Scientist: How can an antibody grip a patch that mixes histidine and arginine with an aromatic ring and exposed loop backbone? The target is a lactococcin 972 family bacteriocin: MKKSKKLIASLTATCAAVMLSTSPVLAATVYEHGGVWNYGVGKKYVWSYYSHHRLTHKSSVEGKYYSSSGWVSPGTEARASAEKAQHGNKSYFDVE

The starting antibody Fv, numbered sequentially along each chain, is: VH: QVQLQQWGAGLLKPSETLSLTCAVYGGSISGYYWSWIRQPPGKGLEWIGEIFYDGTTDYNPSLKSRVTMSVDTSKNQFSLKVSSVTAADTAVYFCARLSFSTAALGVWGKGTTVTVSS VL: QSVLTQPPSASGTPGQRVSISCSGSSSNIGSAAVWWYQQLPGTAPKLLIFDNNQRPSGVPDRFSGSKSGTSASLAISGLRSEDEADYYCAAWDKSVEATVFGTGTKVTVL

Predicted complex (target, then binder):
Amino acid sequence: MKKSKKLIASLTATCAAVMLSTSPVLAATVYEHGGVWNYGVGKKYVWSYYSHHRLTHKSSVEGKYYSSSGWVSPGTEARASAEKAQHGNKSYFDVE
Amino acid sequence: QVQLQQWGAGLLKPSETLSLTCAVYGGSISGYYWSWIRQPPGKGLEWIGEIFYDGTTDYNPSLKSRVTMSVDTSKNQFSLKVSSVTAADTAVYFCARLSFSTAALGVWGKGTTVTVSS
Amino acid sequence: QSVLTQPPSASGTPGQRVSISCSGSSSNIGSAAVWWYQQLPGTAPKLLIFDNNQRPSGVPDRFSGSKSGTSASLAISGLRSEDEADYYCAAWDKSVEATVFGTGTKVTVL
């Protein structure tokens, strides 16, 4: 159950990419795959923050460059951010 | 301020089913994990398990065969059942909310004392 | 169920610093964040520390947490009479697939 959802959650985490083509400031906090995902794009930065109390997890973004939290322990928030690109900003999370 | 009120039968005979309910006030049950923790007299805390508001559960494997949790979003309540109780199930039972910002049990009920007669 | 070991008691006089150890393993403290809970007599536990060393709003800065390897520590500086309580560490344990609590430490203010 846990491992098969990791791959599917990675694919669904690109919802921020659809919003980036119009370039508004956007922030959201949602529940995904047992954890809390706070993501968005502001005036200068794109970010992905993801917390899971039980599973090892990771957040990452594509902005002007790729940035990743690496794998973090359950109970610690994974944080990734990068300078905003004009187009193609994306936020991701991954769960083991 | 979110508050939890809990109730249920406090005195049971061996083999009966323990049934406890926790109601959520000042906030919504949606979007959170809800937990049950117990504390035998004079002893430490034991995690029983948790339920997400969509009904997804994760139980302590040491108790999993006897434990059922449920959530009723229309009543803003969640519940615990423990079947086939013995004296070892005598404890104070707490409900709690896992807070997303801390990933910790940040809101607790006041506890319900359950005694299983020998 | 106990996989996190704490000393059964600790004591100090008002104003002193008291430290409580919490010993675990690679499957819990070594791989997950540590929480600390305070339980005043006759009450439910209260979250004191999360994510190893973070304080929730309303918890005084004289409470501090740390983690090294498979062990964690809670320190109470400037000990006060209202700190007399039981203290529990907790962490997710990936091998038993459960949140595990420490054995508890009773802090006495002399």

Colleague: It has to reconcile charge, hydrogen bonding and shape. All structures and outcomes here are computed predictions, not assay measurements.

Scientist: Take heavy glutamate 50 to glutamine with light tryptophan 92 to tyrosine. What happens?

Colleague: The glutamate hydrogen-bonds to target His53 and forms a salt bridge with target Arg54, whose backbone accepts a hydrogen bond from the tryptophan. Predicted affinity decreases. No reliable pose emerges, though losing the charge pair may contribute.

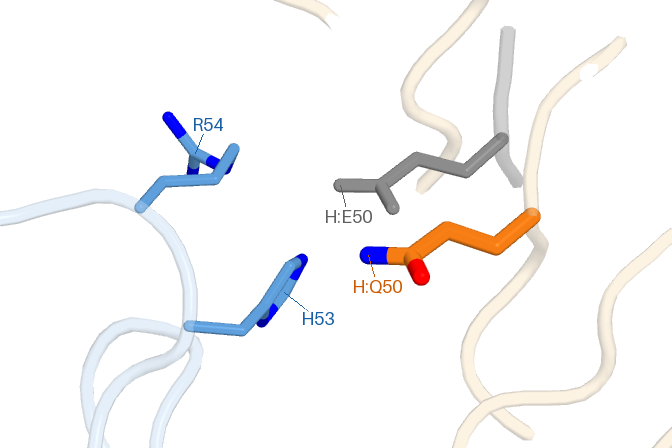
Heavy glutamate 50 to glutamine near target His53 and Arg54, with the old side chain gray, the new orange and the target blue. Throughout, dashed lines are the polar contacts of just the one model drawn; a bond that most other predictions lack is treated as absent in the text.

Scientist: What about heavy tyrosine 33 to phenylalanine, heavy serine 101 to asparagine, light alanine 32 to glycine and light alanine 33 to asparagine?

Colleague: The tyrosine touches target Gly34, His53 and Arg54, the serine has no steady partner, and the alanines cover target Pro74 and Gly75. The predicted effect is strongly negative, with the pose too uncertain to assign blame.

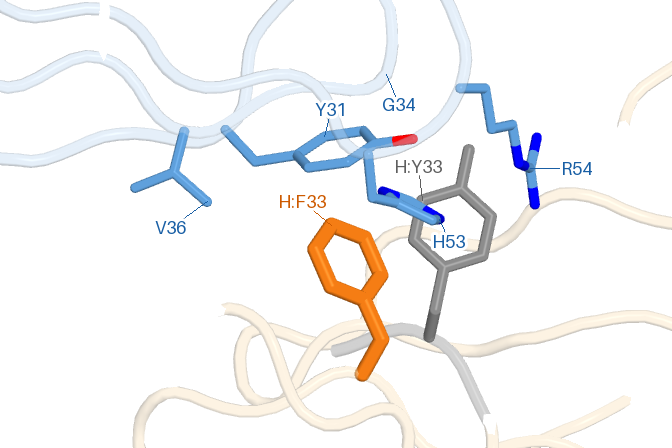
Heavy tyrosine 33 to phenylalanine near target Gly34, His53 and Arg54.

Scientist: And light alanine 33 to histidine with light tryptophan 92 to glutamate?

Colleague: Both original residues hydrogen-bond to target backbone, at Pro74 and Arg54 respectively. Predicted affinity decreases sharply. The geometry is unresolved, but crowding and lost aromatic packing are plausible causes.

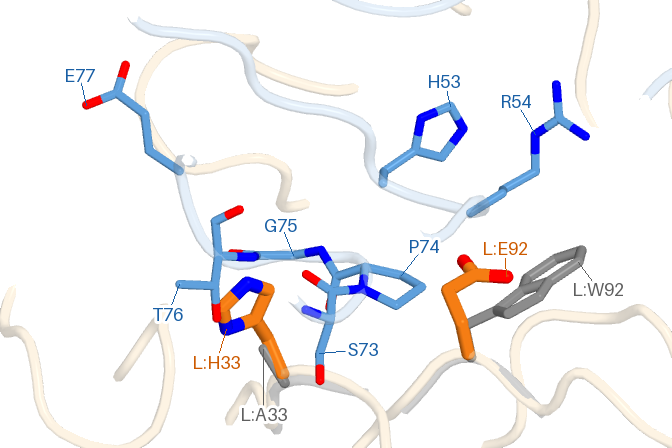
Light alanine 33 to histidine and tryptophan 92 to glutamate, overlaid on the earlier pose near target Arg54 and Pro74.

Scientist: Suppose we combine heavy tyrosine 33 to phenylalanine, heavy phenylalanine 52 to tyrosine, heavy aspartate 58 to glutamate and light glutamate 97 to leucine.

Colleague: Heavy Tyr33 and Asp58 engage target Arg54, heavy Phe52 meets target Tyr31, and light Glu97 lacks steady contact. Predicted affinity is essentially unchanged. Ring packing and the salt bridge survive, while a new hydrogen bond from heavy Gly31 may offset the one heavy Tyr33 supplied.

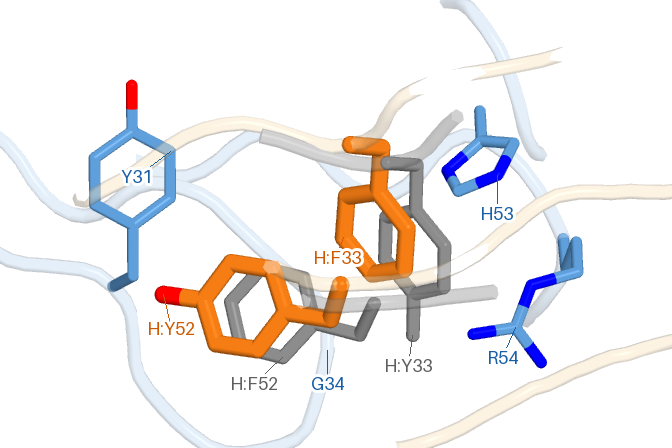
Heavy tyrosine 33 to phenylalanine and phenylalanine 52 to tyrosine near target Tyr31 and His53.

Scientist: What if heavy tyrosine 33 to phenylalanine accompanies light aspartate 51 to glutamine?

Colleague: These residues hydrogen-bond to target Arg54 and Thr76 respectively. The predicted effect is negative, without a dependable pose. The previous step tolerates the phenylalanine, so suspicion falls on the glutamine.

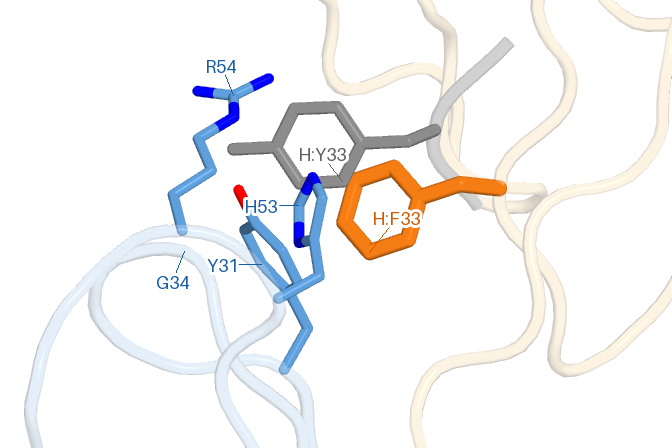
Heavy tyrosine 33 to phenylalanine beside target Gly34, His53 and Arg54.

Scientist: How about heavy phenylalanine 52 to leucine and light serine 31 to leucine?

Colleague: The ring rests against target Tyr31, and the serine grazes target Ser73 and Pro74. The predicted effect is neutral, so the start remains the best design so far. Both leucines keep those contacts, suggesting heavy position 52 needs no ring.

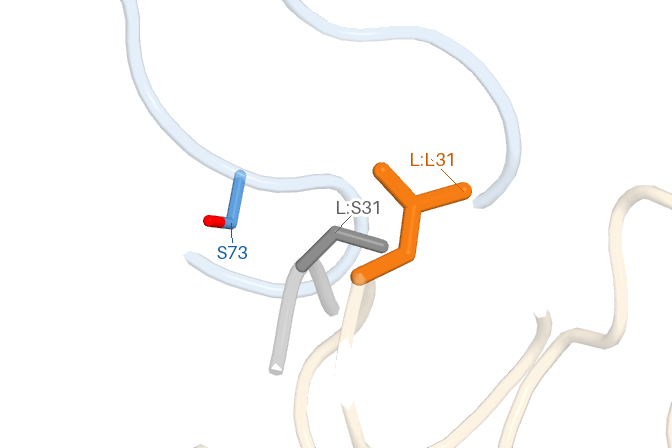
Light serine 31 to leucine near target Ser73.

Scientist: And heavy aspartate 58 to glutamine with heavy alanine 103 to leucine?

Colleague: The aspartate pairs with target Arg54, while the alanine, in CDR-H3, touches target His53 and Gly75. Predicted affinity increases greatly, and both mutations carry forward. Glutamine trades the salt bridge for a hydrogen bond, and leucine spans target Ser51, Gly75 and Thr76. The larger side chain may fill spare room, though neither mutation is isolated.

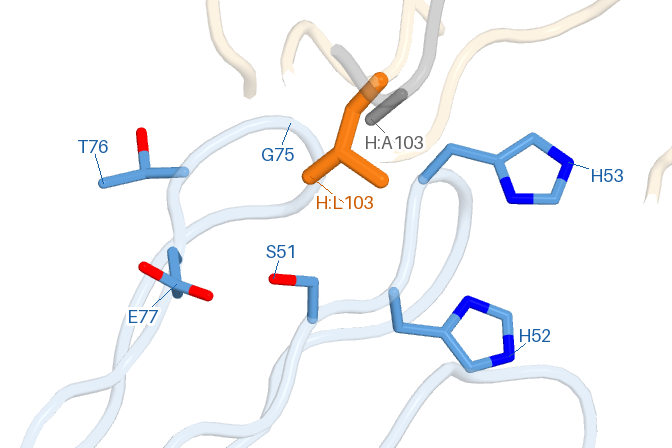
Heavy alanine 103 to leucine near target Ser51, Gly75 and Thr76.

Scientist: From there, consider heavy glycine 31 to tyrosine, heavy tyrosine 33 to methionine, heavy glutamate 50 to histidine and light aspartate 51 to tyrosine.

Colleague: The originals hydrogen-bond to target Tyr31, Gly34, His53 and Thr76, respectively. Predicted affinity decreases steeply, leaving no trustworthy pose, perhaps because so many polar contacts are disturbed together.

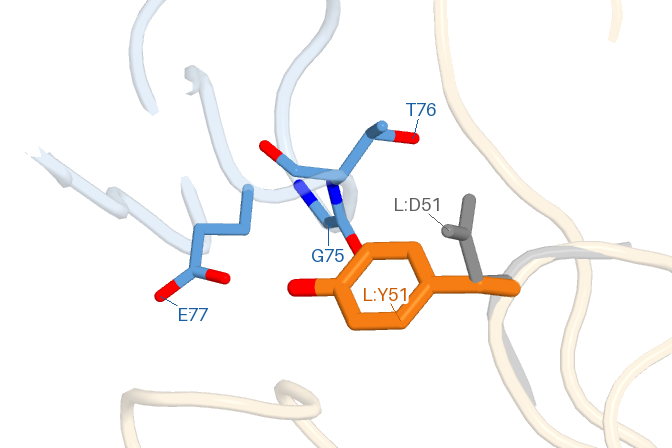
Light aspartate 51 to tyrosine, overlaid on the earlier pose near target Thr76.

Scientist: What of heavy glycine 31 to methionine, heavy tyrosine 53 to alanine, heavy leucine 103 to arginine and light tryptophan 92 to tyrosine?

Colleague: The first two contact target Tyr31, the leucine lies across target Ser51, Gly75 and Thr76, and the tryptophan holds target Arg54. The predicted effect is strongly negative. Placement is uncertain, but burying a charge where leucine sits could be costly.

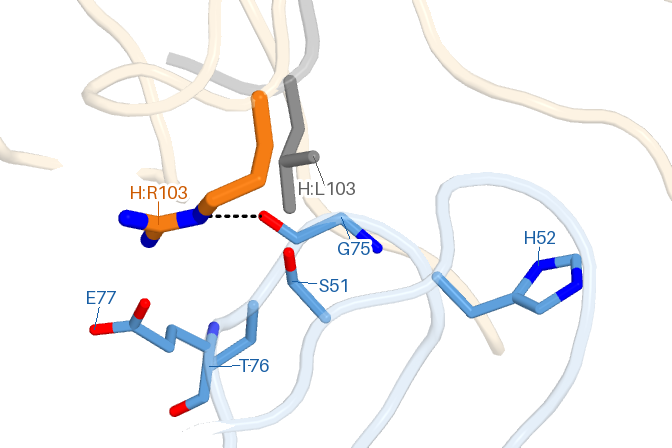
Heavy leucine 103 to arginine near target Ser51, Gly75 and Thr76.

Scientist: And heavy glycine 31 to asparagine with heavy glutamate 50 to aspartate?

Colleague: The glycine backbone hydrogen-bonds to target Tyr31, and the glutamate engages target His53 and Arg54. There is a large decrease in predicted affinity. Asparagine merely packs against target Tyr31, and aspartate keeps the salt bridge but loses the histidine. Being one carbon shorter, it probably lacks the reach.

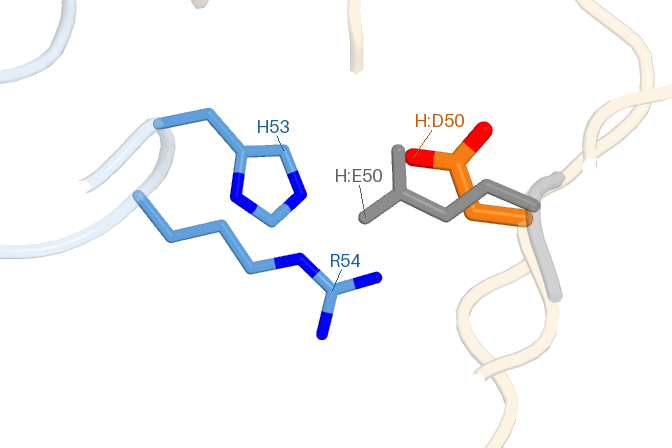
Heavy glutamate 50 to aspartate near target His53 and Arg54.

Scientist: Consider heavy glutamine 58 to tyrosine, heavy phenylalanine 100 to methionine, light aspartate 51 to glycine and light threonine 99 to tyrosine.

Colleague: The glutamine and aspartate hydrogen-bond to target Arg54 and Thr76, the phenylalanine covers target Tyr31 and Val36, and the threonine has no steady partner. Predicted affinity decreases greatly. Both hydrogen bonds vanish, which may outweigh a new one from light Tyr99 to the target His53 backbone.

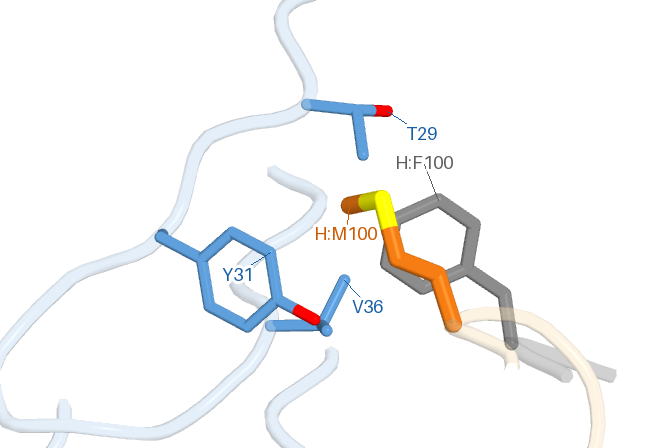
Heavy phenylalanine 100 to methionine near target Tyr31 and Val36.

Scientist: What about heavy tyrosine 33 to phenylalanine, heavy glutamine 58 to aspartate, light alanine 33 to asparagine and light aspartate 51 to glutamine?

Colleague: Their current hydrogen-bond partners are target Gly34, Arg54, Pro74 and Thr76. The predicted effect is strongly negative, and no credible pose explains why.

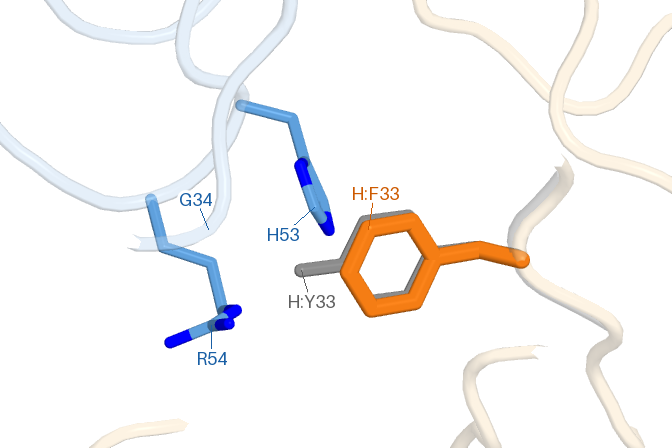
Heavy tyrosine 33 to phenylalanine, overlaid on the earlier pose near target Gly34 and His53.

Scientist: And heavy leucine 98 to glutamine with light alanine 33 to methionine?

Colleague: The leucine leans on target His53, and the alanine on target Pro74 and Gly75. Predicted affinity decreases sharply, with the pose unresolved. Every step enlarging this alanine fares badly, suggesting tight space, although other mutations always accompany it.

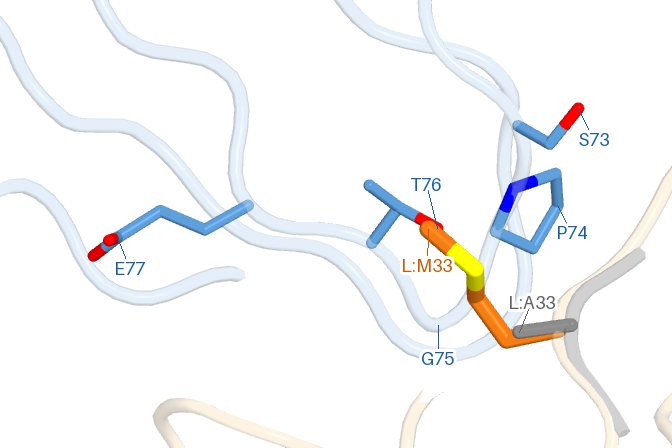
Light alanine 33 to methionine, overlaid on the earlier pose near target Pro74 and Gly75.

Scientist: How do light alanine 32 to glycine and light aspartate 51 to glutamine fare?

Colleague: This alanine now only brushes target Ser73 and Pro74, while the aspartate hydrogen-bonds to target Thr76. The predicted effect is strongly negative. Glutamine touches that threonine without bonding, and light Ser31 loses its backbone hydrogen bond to target Ser73. Both losses probably loosen the hold on this loop.

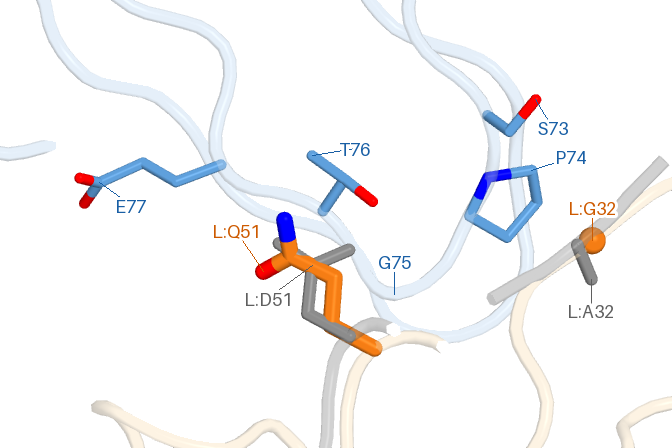
Light aspartate 51 to glutamine and alanine 32 to glycine near target Ser73, Pro74 and Thr76.

Scientist: And heavy tyrosine 53 to glutamate with light alanine 32 to serine?

Colleague: The tyrosine lies against target Tyr31, and the alanine skims target Ser73 and Pro74. Predicted affinity increases, making this the best design so far. Glutamate finds no steady partner, serine stays peripheral, and heavy Leu103 gains contact with target His53. These contacts don't clearly explain the gain.

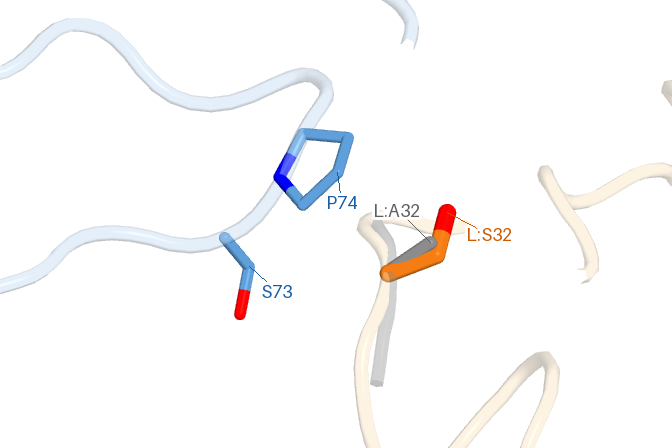
Light alanine 32 to serine near target Ser73 and Pro74.

Scientist: What about heavy phenylalanine 52 to tyrosine and heavy phenylalanine 100 to tryptophan?

Colleague: Both rings meet target Tyr31, and the second also Val36. Predicted affinity holds about level, so neither is kept. Tryptophan adds target Gly34 and Gly35, but the new tyrosine disengages and hydrogen bonds to target Gly34 and Arg54 disappear, possibly cancelling the benefit.

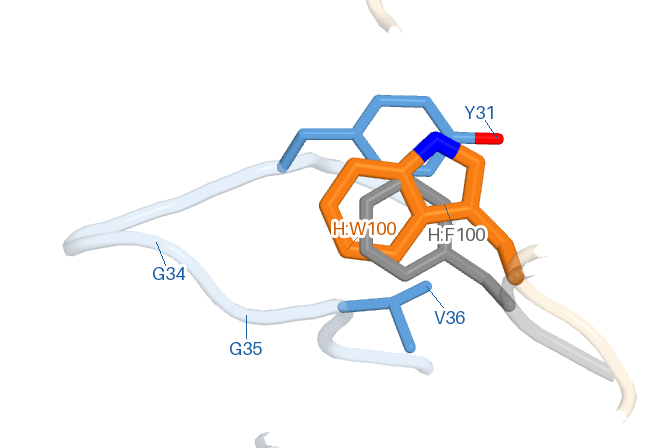
Heavy phenylalanine 100 to tryptophan near target Tyr31, Gly34, Gly35 and Val36.

Scientist: Suppose those two mutations join heavy glycine 31 to tyrosine and heavy glutamate 53 to tyrosine.

Colleague: The glycine now scarcely reaches target Tyr31, and the glutamate has no steady contact. The predicted effect is positive, and all four are kept. Heavy Tyr31 and Trp100 both press against target Tyr31, while heavy Gln58 releases target Arg54. Extra aromatic packing may explain the gain, but no single mutation can be credited.

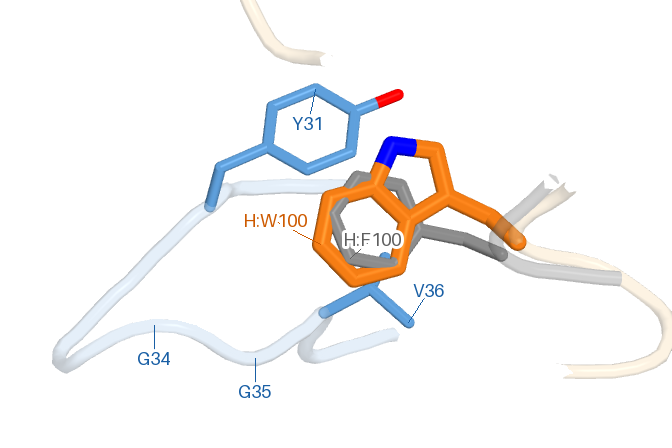
Heavy phenylalanine 100 to tryptophan beside target Tyr31, Gly35 and Val36.

Scientist: Which variant ranks highest overall?

Colleague: That one, with predicted affinity far above the start: VH: QVQLQQWGAGLLKPSETLSLTCAVYGGSISYYYWSWIRQPPGKGLEWIGEIYYDGTTQYNPSLKSRVTMSVDTSKNQFSLKVSSVTAADTAVYFCARLSWSTLALGVWGKGTTVTVSS VL: QSVLTQPPSASGTPGQRVSISCSGSSSNIGSSAVWWYQQLPGTAPKLLIFDNNQRPSGVPDRFSGSKSGTSASLAISGLRSEDEADYYCAAWDKSVEATVFGTGTKVTVL

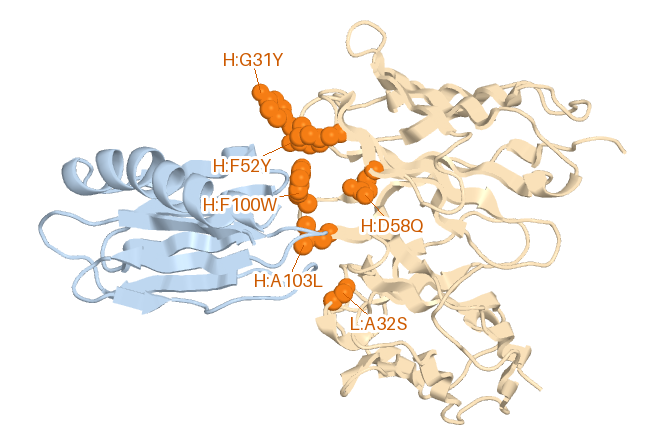
The final complex, with the target pale blue, the binder pale orange and side chains differing from the start as orange spheres.

Scientist: So what does this target want?

Colleague: Around target His53 and Arg54, the predictions favor a long acidic side chain, heavy Glu50, supported by heavy Tyr33, heavy Leu98 and light Trp92. Along target Pro74 to Thr76, they favor small light Ala33, hydrogen-bonding light Asp51 and hydrophobic heavy Leu103. Against target Tyr31, they favor aromatics at heavy positions 31 and 100, while heavy position 52 is more forgiving. Bearing in mind that the mutations come in groups, they argue against shortening or neutralizing heavy Glu50, enlarging light Ala33, charging heavy position 103, or replacing light Asp51 or Trp92.